# Reading the interface between a minibinder and UPF0235 protein CL902_11025

The target is CL902_11025, a small protein of the UPF0235 family from Chloroflexota. The sequence used here may be one domain of it.

Target sequence: METQNGKPAESNSTLKIRVQPRASRNQVDGFEEDTLRLRVTAPPTEGKANAGVIALLARTLGISKSRIEIIRGHNSRDKIVSIRALTAPEVLSRIEATGID

Starting binder, a 94-residue helical minibinder: QSIRGKLANVEYNLNVVAGILKKEELSKKDIRFFRFVFGQIENFVEEIEEQLRTEPVSPELRRDTERKLRAYKRFLREFRREFERKLRERRRRQ

The two are predicted to dock like this:
């Protein structure tokens, strides 16, 4: 169904990320162009880095982990994440609120 | 998320970037928001195209979706050109 009032019935966003595993802390580093750089303490194997990414993003965005899904790049440092029920401006605003550039 | 839901998100985000471009001069914050939201549109377009390739889609939905994607891609090209023009003009004033 197309939007009638400029708001979709299901306001979802995607987010390109680049992940550094085995870091000393879990941290959002900021955007490089349209890609959000993240550090996670988890190793890159057995889905541990993916779980760390989801947990970090959930904390950063102030939403439950269930609203976050890795939809591409499960075995890559470059991933695409789906975020349910936040518009793109809302995602960007919440990320910027956690760190001042 | 369904194809229709993603199309609605694309249309919403196209309106967001169009609104940013209506400003005569773009602030640094406007530039960041444009790049982020523009990237969202590109991501959704790619996802819809993948769904058209990999999922069963009724002929009616396929036709409607392909028509919309062609229009969205035209808007994306126009908006990118206008954005780059504004960046060049901003640089010239420095």
């Amino acid at each position: 169904m197309e939007t009638q009032n400029g708001k979709p019935a299901e306001s979802n966003s995607t987010l390109k990320i680049r992940v550094q595993p085995r870091a000393s802390r879990n941290q959002v580093d900021g955007f490089e162009e349209d890609t959000l750089r993240l550090r996670v303490t988890a190793p890159p194997t057995e889905g541990k880095a993916n779980a760390g990414v989801i947990a970090l993003l959930a904390r950063t965005l102030g939403i439950s982990k269930s609203r976050i899904e890795i939809i591409r790049g499960h075995n890559s440092r470059d991933k695409i994440v789906s975020i349910r029920a936040l518009t793109a401006p809302e995602v960007l605003s919440r990320i910027e609120a956690t760190g001042i550039d | 998320q369904s194809i229709r839901g993603k199309l609605a998100n694309v249309e919403y985000n196209l309106n967001v970037v169009a609104g940013i471009l209506k400003k005569e001069e773009l602030s640094k914050k406007d530039i960041r928001f444009f790049r982020f939201v523009f990237g969202q549109i590109e991501n959704f377009v790619e996802e819809i195209e993948e769904q058209l390739r990999t999922e069963p889609v009724s002929p009616e939905l396929r036709r409607d979706t392909e028509r919309k994607l062609r229009a969205y891609k035209r808007f994306l090209r126009e908006f990118r050109r206008e954005f780059e023009r504004k960046l060049r003009e901003r640089r010239r004033r420095q």

The site on the target combines a loop near the N-terminus (Gly6 to Ser11), a strand from Asn12 to Lys16, and a helix carrying Ala88, Pro89, Val91, Leu92 and Glu96. Other strands and loops add Phe31, Asp34, Arg72 and Ile80. The binder faces this surface with its first and second helices.

Every structure and outcome below is computed, and no binding has been measured. Each round tests one swap in the binder against the working design, the best version so far.

## Round 1: F79Y

Binder Phe79, on the third helix, has no lasting contact with the target. Against the starting design, the predicted binding outcome for F79Y is a wash. Tyr79 also stays clear of the target, which probably explains why the added hydroxyl matters little. Phe79 stays.

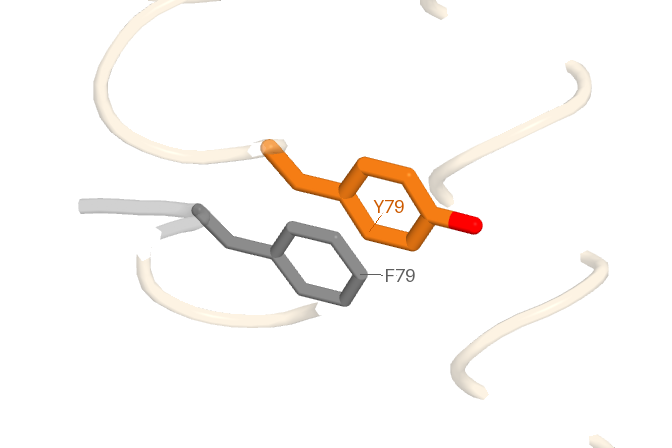
F79Y, with the old side chain in gray and the new one in orange; target residues, blue in the close-ups, are too distant to appear here. In every panel, a dashed line is a polar contact in that particular model; only those that persist from model to model count as bonds in the text.

## Round 2: V37K

Binder Val37, on the second helix, rests against target Pro89. The model says V37K greatly weakens the interface. The variant cannot be placed reliably on the target, so its contacts are unknown. A long, charged side chain is probably costly beside the nonpolar proline ring, where it would have to shed water. Val37 is kept.

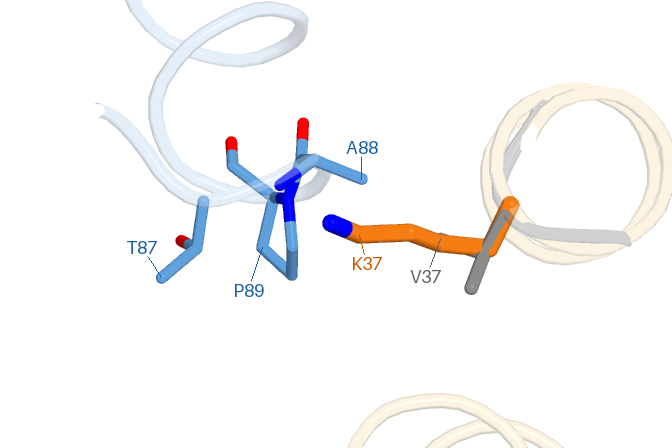
V37K laid onto the working design's pose, beside target Thr87, Ala88 and Pro89.

## Round 3: F33I

Binder Phe33, on the second helix, covers target Pro89 and Leu92. With F33I, the modelled complex seems just as tightly bound. Ile33 only grazes Leu92, suggesting that the broader contact of the ring is dispensable. With nothing gained, Phe33 remains.

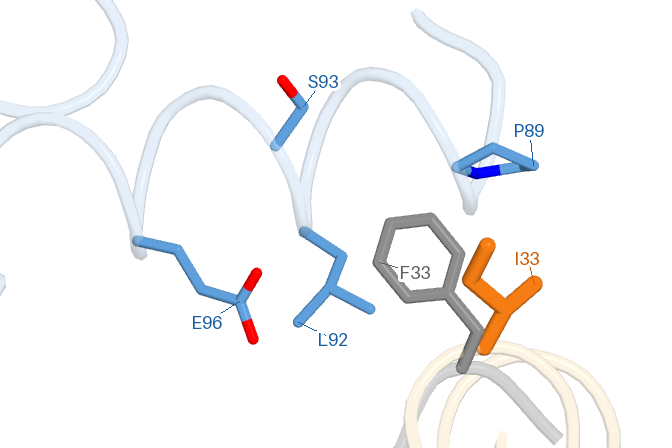
F33I near target Pro89, Leu92, Ser93 and Glu96.

## Round 4: Y12I

Binder Tyr12, on the first helix, lies against target Gly6, Lys7, Pro8 and Thr87. Predicted binding with Y12I worsens sharply. No trustworthy arrangement of the complex emerges. A short, branched side chain probably cannot span the target's N-terminal loop and Thr87 as the flat ring does. Tyr12 stays.

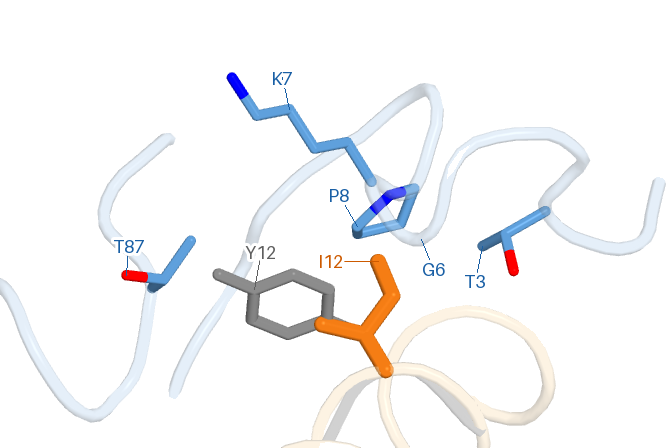
Y12I superimposed on the working design's pose, with target Gly6, Lys7, Pro8 and Thr87.

## Round 5: F36Y

Binder Phe36, on the second helix, sits among target Leu15, Phe31, Ala88, Val91 and Leu92. Relative to the working design, the computed binding outcome for F36Y is a draw. Tyr36 keeps most of that packing, loses Phe31 and hydrogen-bonds to the backbone of target Thr14. The bond may merely repay the cost of burying a hydroxyl. Phe36 is retained.

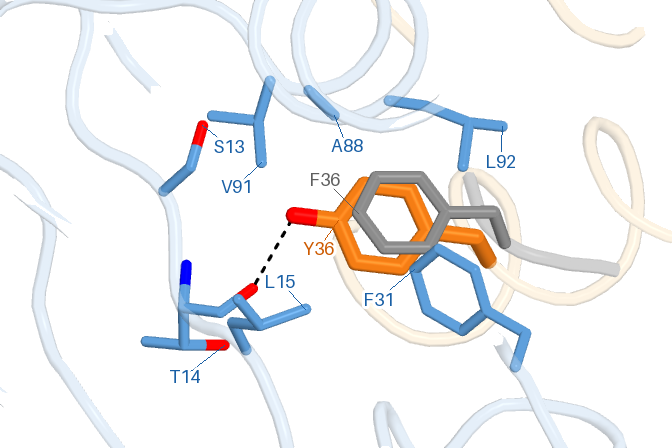
F36Y among target Thr14, Leu15, Phe31, Ala88, Val91 and Leu92.

## Round 6: Q40H

One helical turn along, binder Gln40 touches target Ser13, Thr14 and Ala88 and hydrogen-bonds to the Thr14 backbone. The model says Q40H weakens the interface. The variant's placement is too uncertain for contacts to be read. A rigid, polar ring may fit poorly in a space to which flexible glutamine can adapt. The swap is dropped.

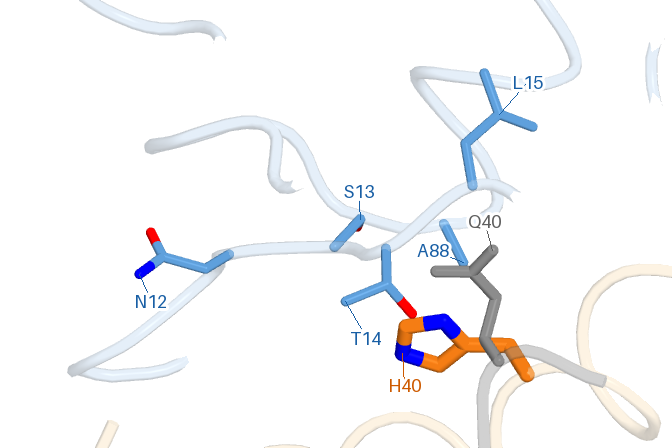
Q40H beside target Asn12 to Leu15 and Ala88.

## Round 7: Q40V

The same Gln40, between the target's Ser13, Thr14 and Ala88, now becomes valine. With Q40V, the modelled complex seems far more tightly bound.

Val40 touches only Ala88, and the backbone hydrogen bond is gone. Meanwhile binder Asn43 settles against target Thr14 and Ile80, and binder Val37 leaves target Pro89. A compact, nonpolar residue plausibly lets the helix seat better than either glutamine or histidine allows, so a hydrogen bond need not be worth preserving. Q40V enters the working design.

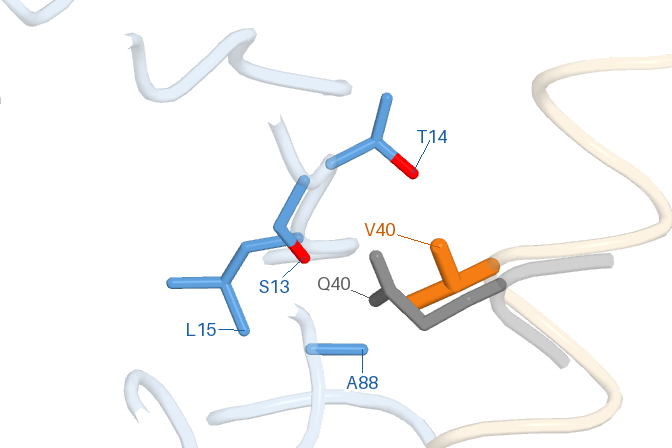
Q40V with target Ser13, Thr14, Leu15 and Ala88.

## Round 8: N9S

Binder Asn9, on the first helix, leans on target Pro8 and hydrogen-bonds to the backbone of target Glu10 and Asn12. Predicted binding with N9S worsens. Ser9 only brushes Pro8 and Glu10. It is probably too short to replace an amide, whose separate donor and acceptor can bridge a stretch of backbone. Asn9 stays.

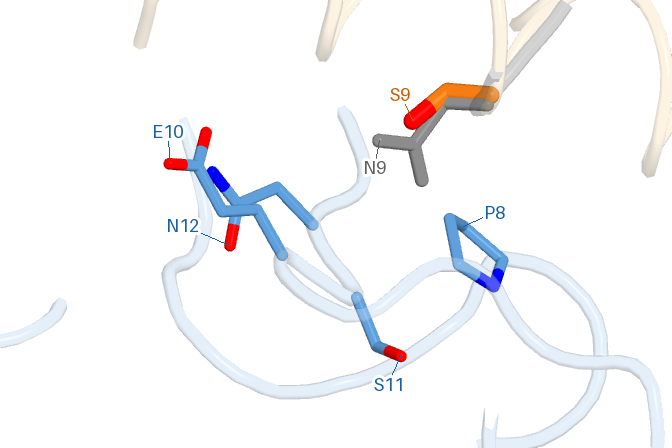
N9S against target Pro8, Glu10, Ser11 and Asn12.

## Round 9: F44W

Binder Phe44, on the second helix, lies over target Asn12 and Ser13. Compared with the working design, the predicted binding outcome for F44W is a large loss. Trp44 keeps those neighbors and adds target Thr14, while binder Gln1 loses its packing against target Glu10. These contacts do not explain so large a change, though the bigger ring may be hard to accommodate. Phe44 is kept.

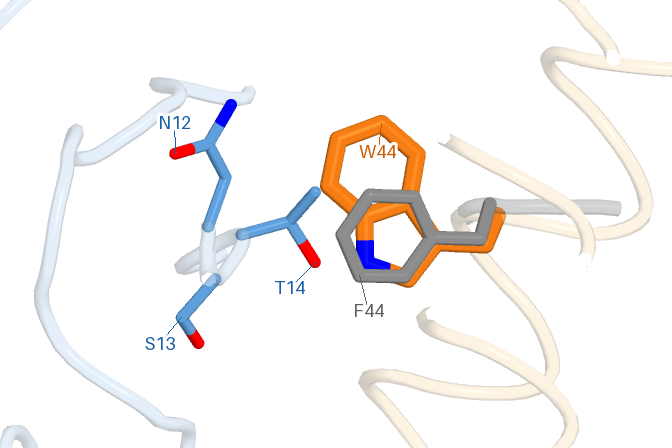
F44W over target Asn12, Ser13 and Thr14.

## Round 10: F36L

Binder Phe36 still occupies the nonpolar patch formed by target Leu15, Phe31, Ala88, Val91 and Leu92. The model says F36L severely weakens the interface. Leu36 reaches only Phe31 and Leu92, and binder Val40 loses touch with Ala88. Since tyrosine is tolerated here, the patch seems to need the size and shape of an aromatic ring as well as hydrophobicity. Phe36 remains.

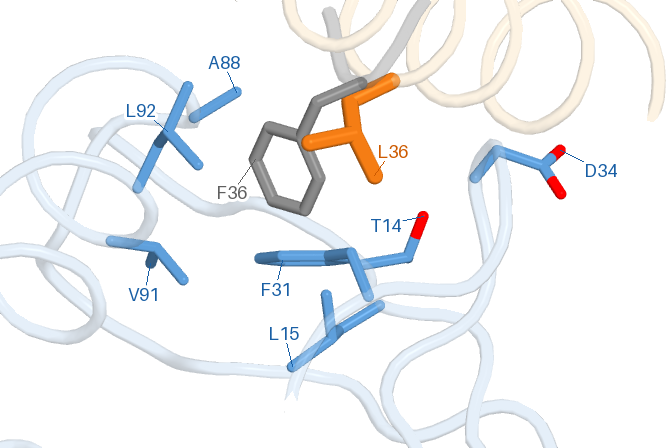
F36L among target Leu15, Phe31, Ala88, Val91 and Leu92.

## Round 11: G39S

Binder Gly39, within the second helix, scarcely reaches target Asp34. With G39S, the computed complex seems more tightly bound. Ser39 now rests against Asp34. A small polar side chain suits an acidic neighbor and may fill a gap, and replacing flexible glycine may also steady the helix. G39S joins Q40V in the working design.

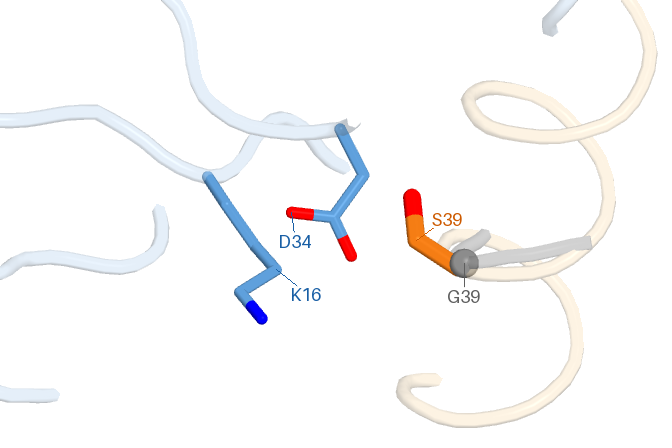
G39S near target Lys16 and Asp34.

## Round 12: A8G

Binder Ala8, on the first helix, makes glancing contact with target Pro8. Predicted binding with A8G holds. Gly8 skims the proline in much the same way, so the methyl group appears to contribute little. Ala8 stays.

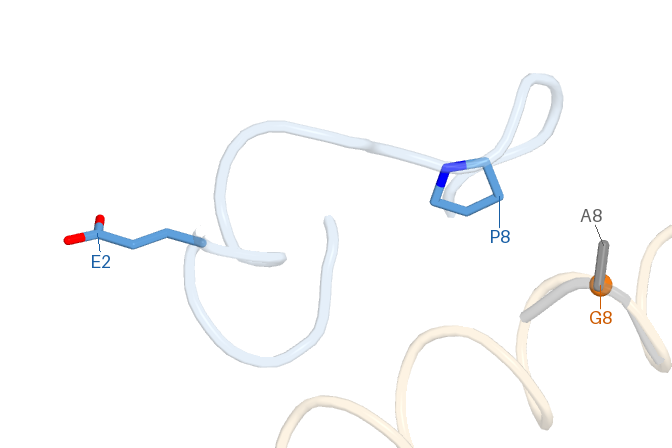
A8G with target Glu2 and Pro8.

## Round 13: N43V

Binder Asn43, on the second helix, hydrogen-bonds to target Thr14 and lies against both Thr14 and Ile80. Set against the working design, the predicted binding outcome for N43V is a gain.

Val43 keeps the packing without the hydrogen bond. Farther along, binder Glu46 presses against target Arg72, and binder Glu47 gains a salt bridge to it. Valine may better match Ile80 and the methyl group of Thr14, and the added Arg72 contacts may help too. N43V is carried forward.

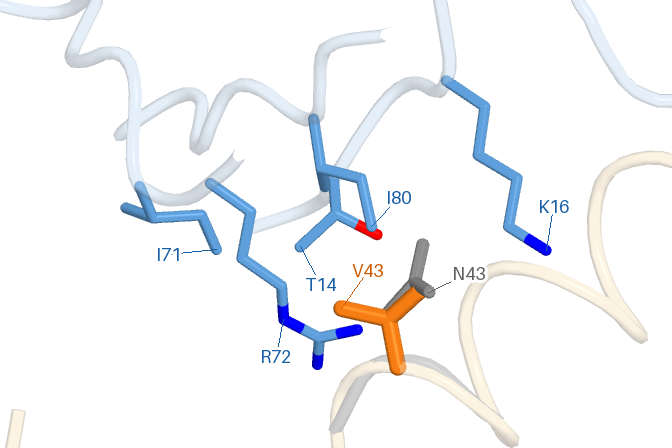
N43V with target Thr14, Lys16, Ile71, Arg72 and Ile80.

## Round 14: F33V

Binder Phe33, still on target Pro89 and Leu92, now becomes valine. The model says F33V leaves the interface about as strong as before. Val33 retains Leu92, binder Val37 regains Pro89, and binder Ser39 forms a hydrogen bond to target Asp34. As with isoleucine, a smaller nonpolar residue seems sufficient. The working design keeps Phe33.

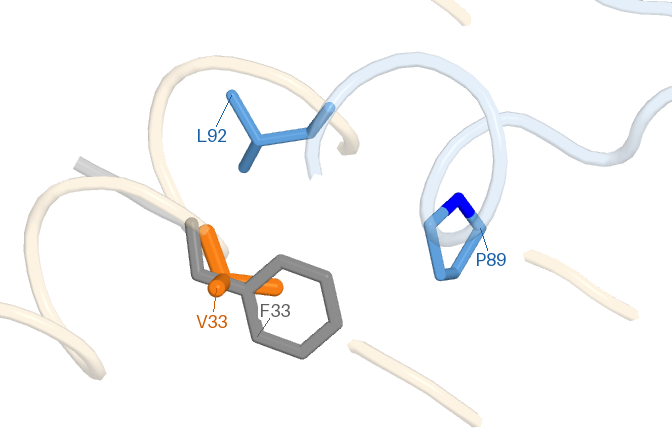
F33V beside target Pro89 and Leu92.

## Round 15: V43T

Binder Val43 sits on target Thr14 and Ile80. With V43T, the modelled complex seems no more or less tightly bound. Thr43 touches the same residues. Threonine is polar but shares valine's branched shape, so the advantage over asparagine probably owes more to shape than to hydrophobicity. Val43 stays.

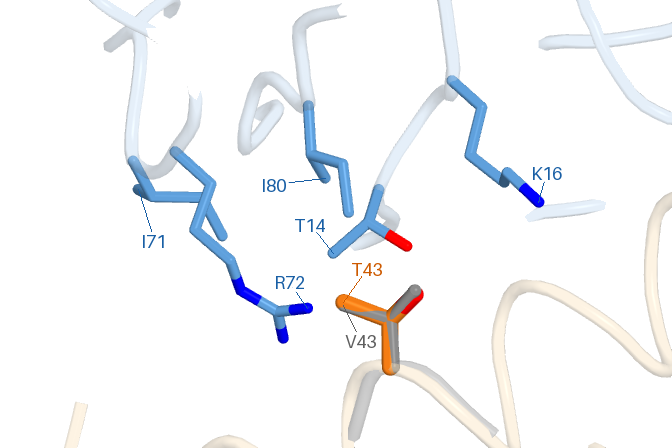
V43T with target Thr14, Lys16, Ile71, Arg72 and Ile80.

## Round 16: E46W

Binder Glu46, on the second helix, lies against target Arg72 and forms a salt bridge with it. Predicted binding with E46W holds. Trp46 still contacts Arg72, but the salt bridges from binder positions 46 and 47 both disappear. An aromatic ring against arginine may compensate, or those charge pairs may be worth little. Glu46 is retained.

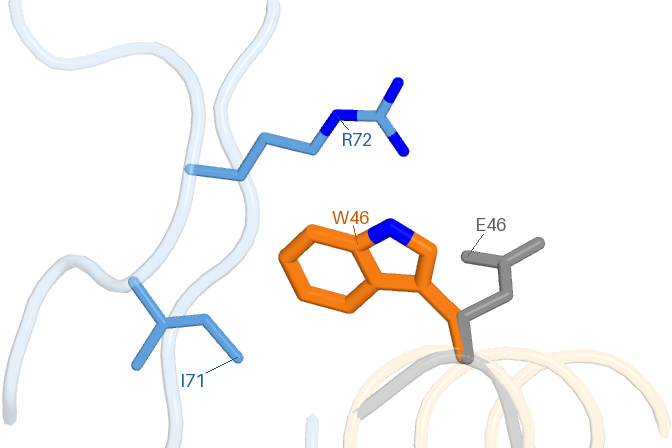
E46W beside target Ile71 and Arg72.

## The resulting design

The best design in the series carries G39S, Q40V and N43V. It is predicted to bind far better than the start, and its interface is modelled with confidence.

Final sequence: QSIRGKLANVEYNLNVVAGILKKEELSKKDIRFFRFVFSVIEVFVEEIEEQLRTEPVSPELRRDTERKLRAYKRFLREFRREFERKLRERRRRQ

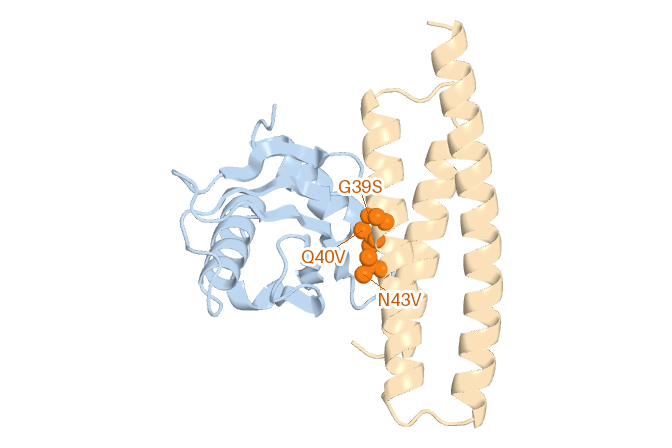
The whole final complex, with the target in pale blue, the binder in pale orange and the side chains that differ from the start as orange spheres.

## What this target wants from a binder

The predictions favor an interface carried by aromatic binder residues: phenylalanine or tyrosine at 36 in the target's nonpolar patch, Tyr12 across its N-terminal loop, and Phe44 over its strand. They also favor binder Asn9, whose amide reaches the target backbone.

Between the second helix's aromatic anchors, compact side chains fare best: valine at 40 against target Ala88, serine at 39 beside target Asp34, and valine or threonine at 43 on target Thr14 and Ile80. Binder positions 8, 33, 46 and 79 tolerate the swaps tried.

The predictions argue against lysine at binder position 37, histidine or glutamine at 40, and tryptophan at 44. They also disfavor shortening Asn9 to serine or trading the rings at 12 and 36 for smaller aliphatic side chains.